The target surface covered here runs along an exposed stretch of strand, the loop leading into it and the helices on either side. It belongs to a CobQ/CobB/MinD/ParA nucleotide binding domain-containing protein from Gammaproteobacteria, and a 66-residue minibinder lies across it with two helices and their connecting loop.

Target sequence: MILLVGGEKGGSGKSCLAQNLAVFFAKELAATVLIADCDPQRTSSDWIQARNNDPELETINCIQLYGKIRNDLLSLNEHYDYVVVDCGGQDNLALRASMSVAHHVLIPMRPKRRDIKTAPHMEDMLSTCKMVNPKMIASFVITQCPSLPNQAPRILEAKEVCASFGINVLDSITYARNIYDDSEEKGTSVFEVDPDGKAANEIRSIANEMLAIKQEVSYEFG

Starting binder sequence: MPLSPRVQYRIFLRKQFKEFREKLERARARHGSIDSPEGLQLIKDFGQLYKEALRKLKEAERRLAQ

All structures and binding effects described here are computed rather than measured. Each step makes a mutation in the reference, meaning the best design so far, which at first is the starting binder.

Q: Does the L54->Q variant gain or lose affinity compared with the reference?

A: It loses predicted affinity. L54, in the binder's second helix, rests against target A30 and A31. The glutamine variant cannot be placed on the target with confidence, so its contacts are unknown. A polar amide may be a poorer partner than leucine for these small nonpolar residues.

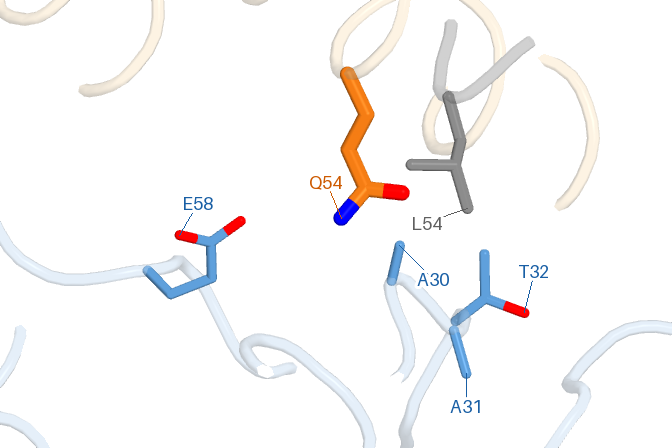
L54->Q near target A30, A31 and T32, with the old side chain gray, the new one orange and target residues blue. In every panel, a dashed line is a polar contact in that particular model; the description keeps to bonds found in a majority of the models.

Q: Does R10->H favour binding or disfavour it?

A: Disfavours it, by prediction. From the binder's first helix, R10 forms a salt bridge with target E56, lies against E56 and E58, and hydrogen-bonds to the backbone of P55. No reliable pose emerges with histidine. Its rigid, mostly neutral ring perhaps gives up those interactions without replacing them.

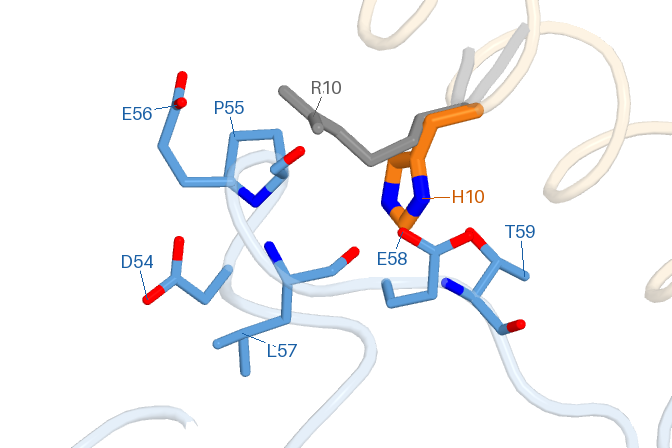
R10->H, overlaid on the reference pose, beside target P55, E56 and E58.

Q: R10->N: keep or toss, binding-wise?

A: Keep; predicted binding improves greatly. The salt bridge to target E56 goes, but asparagine retains the hydrogen bond to the P55 backbone and adds others to the backbones of L57 and T59 and to the T59 side chain. Nearby, binder I11 now touches target P55, while binder L13 and R14 both engage target T59.

A short amide can both donate and accept hydrogen bonds, which probably suits this loop's exposed backbone and lets the helix settle closer. R10->N is carried forward in the new reference.

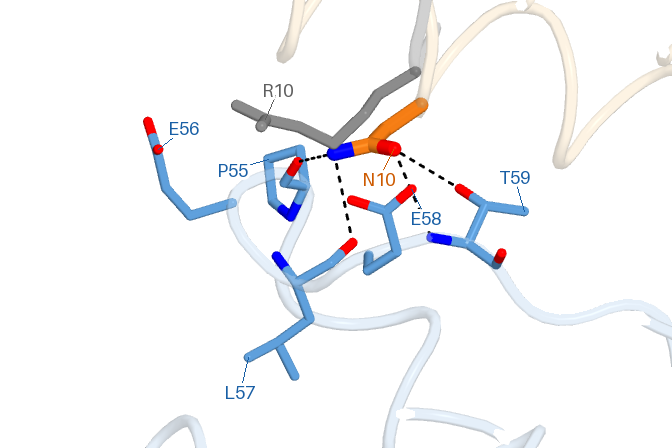
R10->N beside the target loop from P55 to T59.

Q: Were the binder to carry L13->K, how would it fare against the target?

A: Likely far worse than the reference. L13, in the binder's first helix, leans on target T59, whereas the lysine variant has no dependable pose. Leucine can cover the nonpolar part of a threonine, and a charge may be costly to fit in the same place.

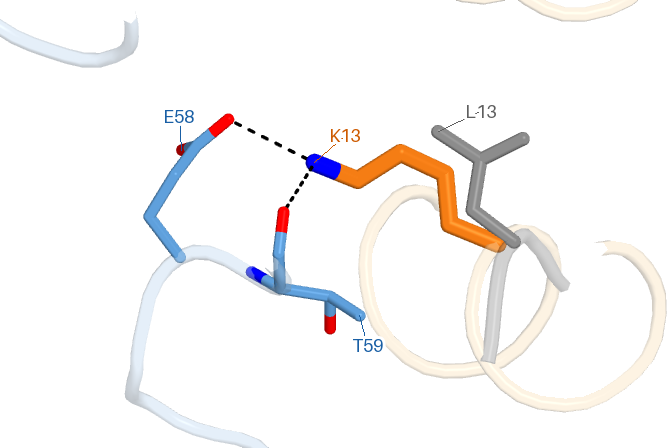
L13->K near target E58 and T59.

Q: Where does R28->L belong: stronger binder, weaker binder, or no change?

A: A much weaker binder, as modelled. R28, late in the binder's first helix, hydrogen-bonds to the backbone of target Q64 and rests on Y66. Leucine only grazes Q64 and L65, and its side chain has no hydrogen bond to offer. Binder R14 and Y50 also lose their bonds to target T59 and V33, respectively, suggesting that R28 helps position distant parts of the interface.

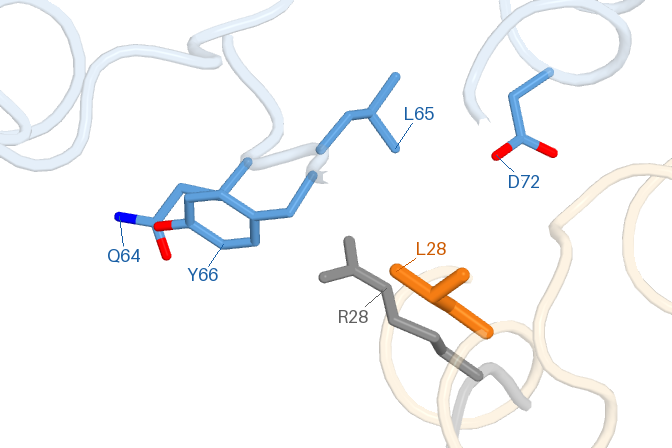
R28->L near target Q64, L65 and Y66.

Q: Any binding penalty or bonus from L54->D?

A: A large predicted penalty. Binder L54 touches target A31 in the current reference, while aspartate hardly reaches T32. On the other helix, binder F17 shifts from target T59 and I60 toward C62 and I63. Taken with the glutamine result, this suggests that position 54 needs a nonpolar side chain.

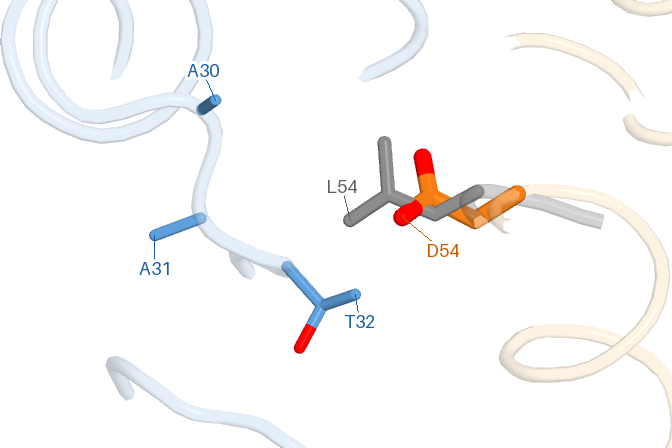
L54->D near target A30, A31 and T32.

Q: Is affinity gained or lost with F17->D?

A: Much is lost, according to the prediction. F17, midway along the binder's first helix, spreads its ring over target T59, I60 and N61. Aspartate trades that coverage for a hydrogen bond to N61, which binder F46 now also touches. The new bond apparently cannot make up for the broad nonpolar contact.

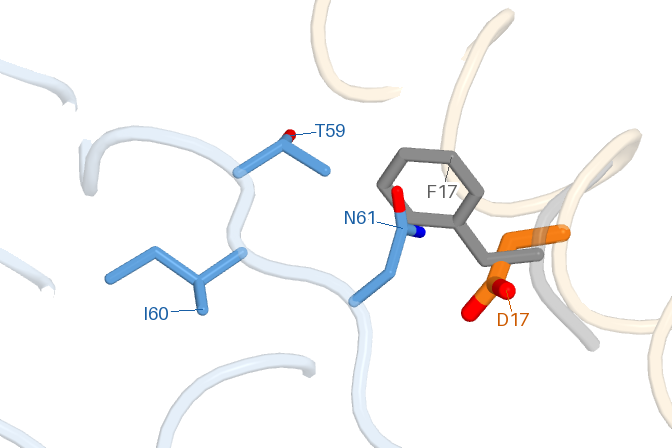
F17->D beside target T59, I60 and N61.

Q: Is binding favoured or disfavoured by R14->A?

A: Strongly disfavoured, in the model. R14 reaches from the binder's first helix to hydrogen-bond with target N52 and T59 and the backbones of D54 and L57, while lying against P55. Alanine just brushes T59, and binder N10 loses a hydrogen bond to that threonine too. Arginine's long reach and multiple donors seem to tie this target loop to the binder.

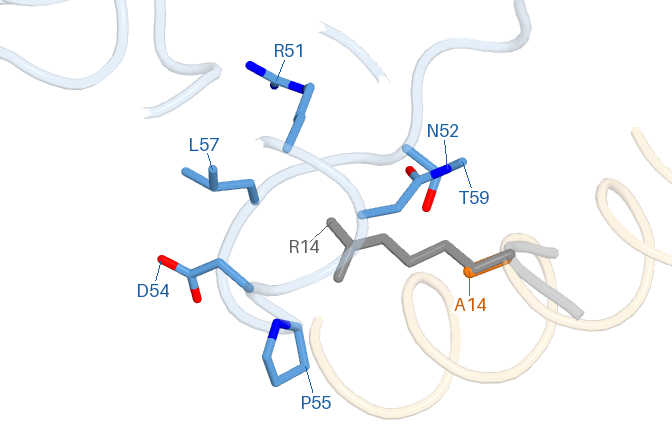
R14->A among target N52, D54, P55, L57 and T59.

Q: Keep or toss R14->Y?

A: Toss; computed binding worsens sharply. Tyrosine rests against target N52 but reproduces none of arginine's hydrogen bonds, and binder N10 again loses a bond to target T59. Bulk alone appears insufficient at position 14, where the arrangement of donors probably matters.

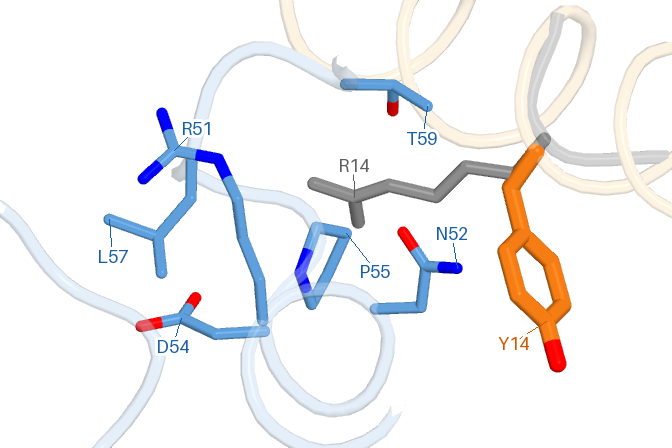
R14->Y among target N52, D54, P55, L57 and T59.

Q: With D35->I, how would the binder fare relative to the reference?

A: Likely better. In the reference, D35 of the binder's connecting loop touches target N71 and hydrogen-bonds to it. Isoleucine gives up the bond and nestles against both N71 and D72. The benefit may come from wider packing, from removing a negative charge near the acidic D72, or from both. D35->I joins R10->N in the reference.

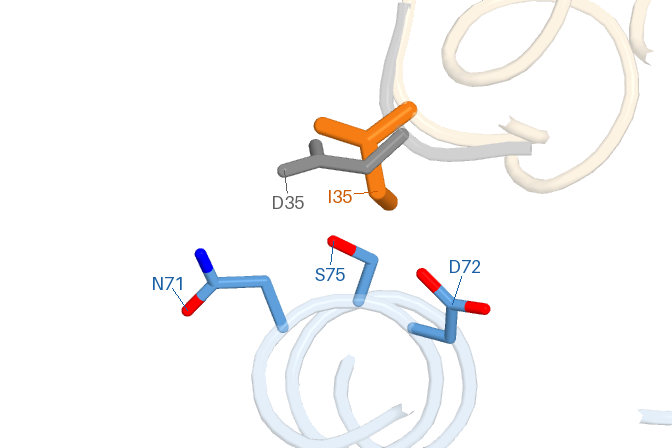
D35->I near target N71, D72 and S75.

Q: Which bin takes L13->M: stronger binder, weaker binder, or no change?

A: Weaker binder, by a wide predicted margin. Methionine touches target T59 just as leucine does, so the local contact does not explain the result. Elsewhere, binder R14 loses its hydrogen bond to target T59, and binder F17 slides from target T59 and I60 to C62 and I63. Since lysine also fares badly, leucine's shorter, branched shape may be what seats this helix.

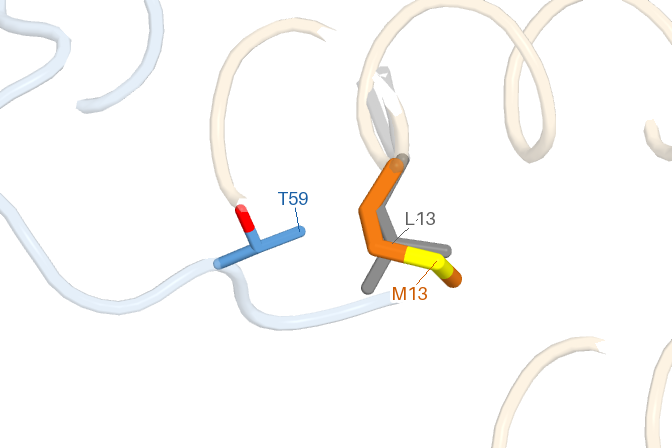
L13->M beside target T59.

Q: Does F17->I bring a binding penalty, a bonus, or neither?

A: A heavy penalty is predicted. The binder's phenylalanine covers target T59, I60 and N61, but the isoleucine variant finds no trustworthy placement. Being nonpolar seems not to be enough here, and a flat ring may fit this surface better than a branched chain.

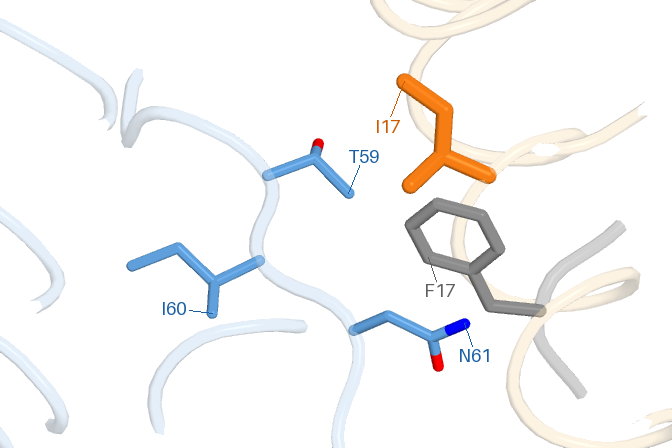
F17->I, overlaid on the reference pose, beside target T59, I60 and N61.

Q: Does the R14->Q variant gain or lose affinity?

A: It loses a great deal of predicted affinity. Glutamine keeps contact with target N52 but makes none of arginine's hydrogen bonds to N52, D54, L57 and T59. Binder F20 also leaves target N61 and I63, and a new salt bridge from binder K51 to target D81 does not rescue the variant. Glutamine can donate hydrogen bonds, but presumably lacks the reach or charge this site calls for.

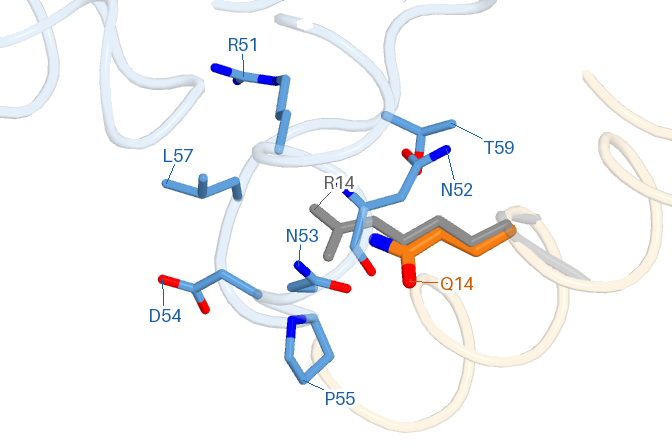
R14->Q among target N52, D54, P55, L57 and T59.

Q: Does I34->L work for binding or against it?

A: Strongly against, as computed. I34, in the binder's loop, sits against target D72, and with leucine the pose is uncertain. The two side chains are the same size, so branching next to the backbone may matter for the loop's shape, although the contacts cannot establish that.

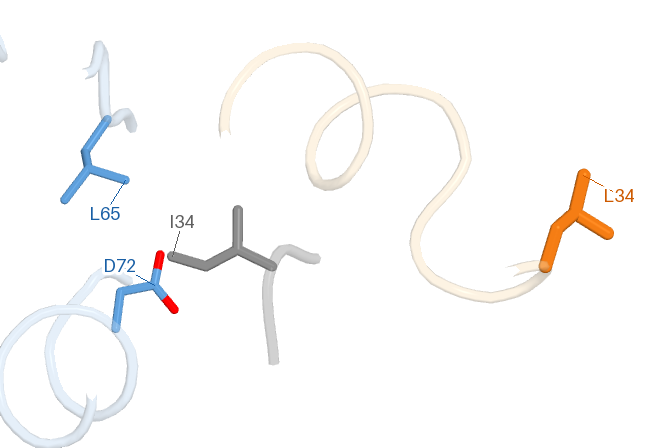
I34->L, overlaid on the reference pose, near target L65 and D72.

Q: K44->N: keep or toss?

A: Toss; binding is expected to be far worse. K44, in the binder's second helix, lies against target H79. The asparagine variant gives no pose reliable enough to inspect. Its shorter side chain may fall short of the histidine ring, and asparagine is also generally less comfortable in a helix.

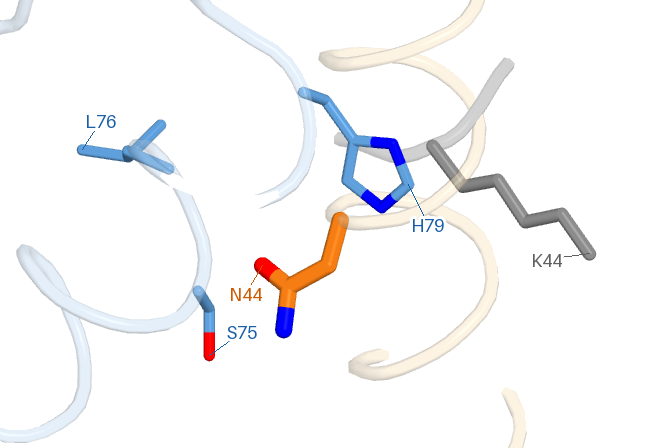
K44->N, overlaid on the reference pose, near target S75, L76 and H79.

Q: Were the binder to carry F17->G, how would it compare?

A: Likely worse than the reference. Without the ring, coverage of target T59, I60 and N61 shrinks to a faint touch on N61. Binder F46 picks up contacts with target N61 and Y80, while binder F20 loses its hold on N61. This again points to the value of the ring, though the contacts do not clearly explain why glycine costs less than aspartate or isoleucine.

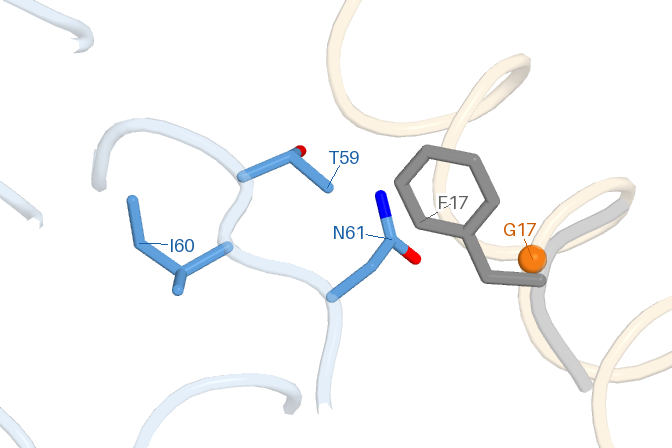
F17->G beside target T59, I60 and N61.

The best design overall carries R10->N + D35->I. It is predicted to bind far better than the starting binder, and its interface is modelled with confidence.

Final binder sequence: MPLSPRVQYNIFLRKQFKEFREKLERARARHGSIISPEGLQLIKDFGQLYKEALRKLKEAERRLAQ

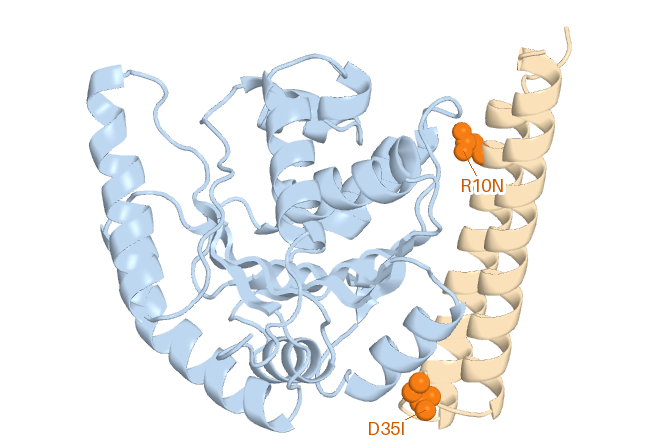
The whole final complex, with the target pale blue, the binder pale orange and the side chains of R10->N + D35->I as orange spheres.

The predictions favour, above all, a binder that hydrogen-bonds to the target backbone from N52 to T59. Binder position 10 does this best with a compact asparagine, ahead of arginine or histidine. Position 14 wants arginine's long, donor-rich side chain, for which alanine, tyrosine and glutamine are poor substitutes. Beside that network, target T59 to N61 is best covered by leucine at binder position 13 and an aromatic phenylalanine at 17.

Farther out, the predictions favour arginine at binder position 28 for the target's Q64 backbone, isoleucines at 34 and 35 against target N71 and D72, a long lysine at 44 against target H79, and nonpolar leucine at 54 beside target A31. They argue against polar or charged replacements at binder positions 13, 17 and 54, and against treating nonpolar side chains as interchangeable, since L13->M, F17->I and I34->L each carry a large predicted cost.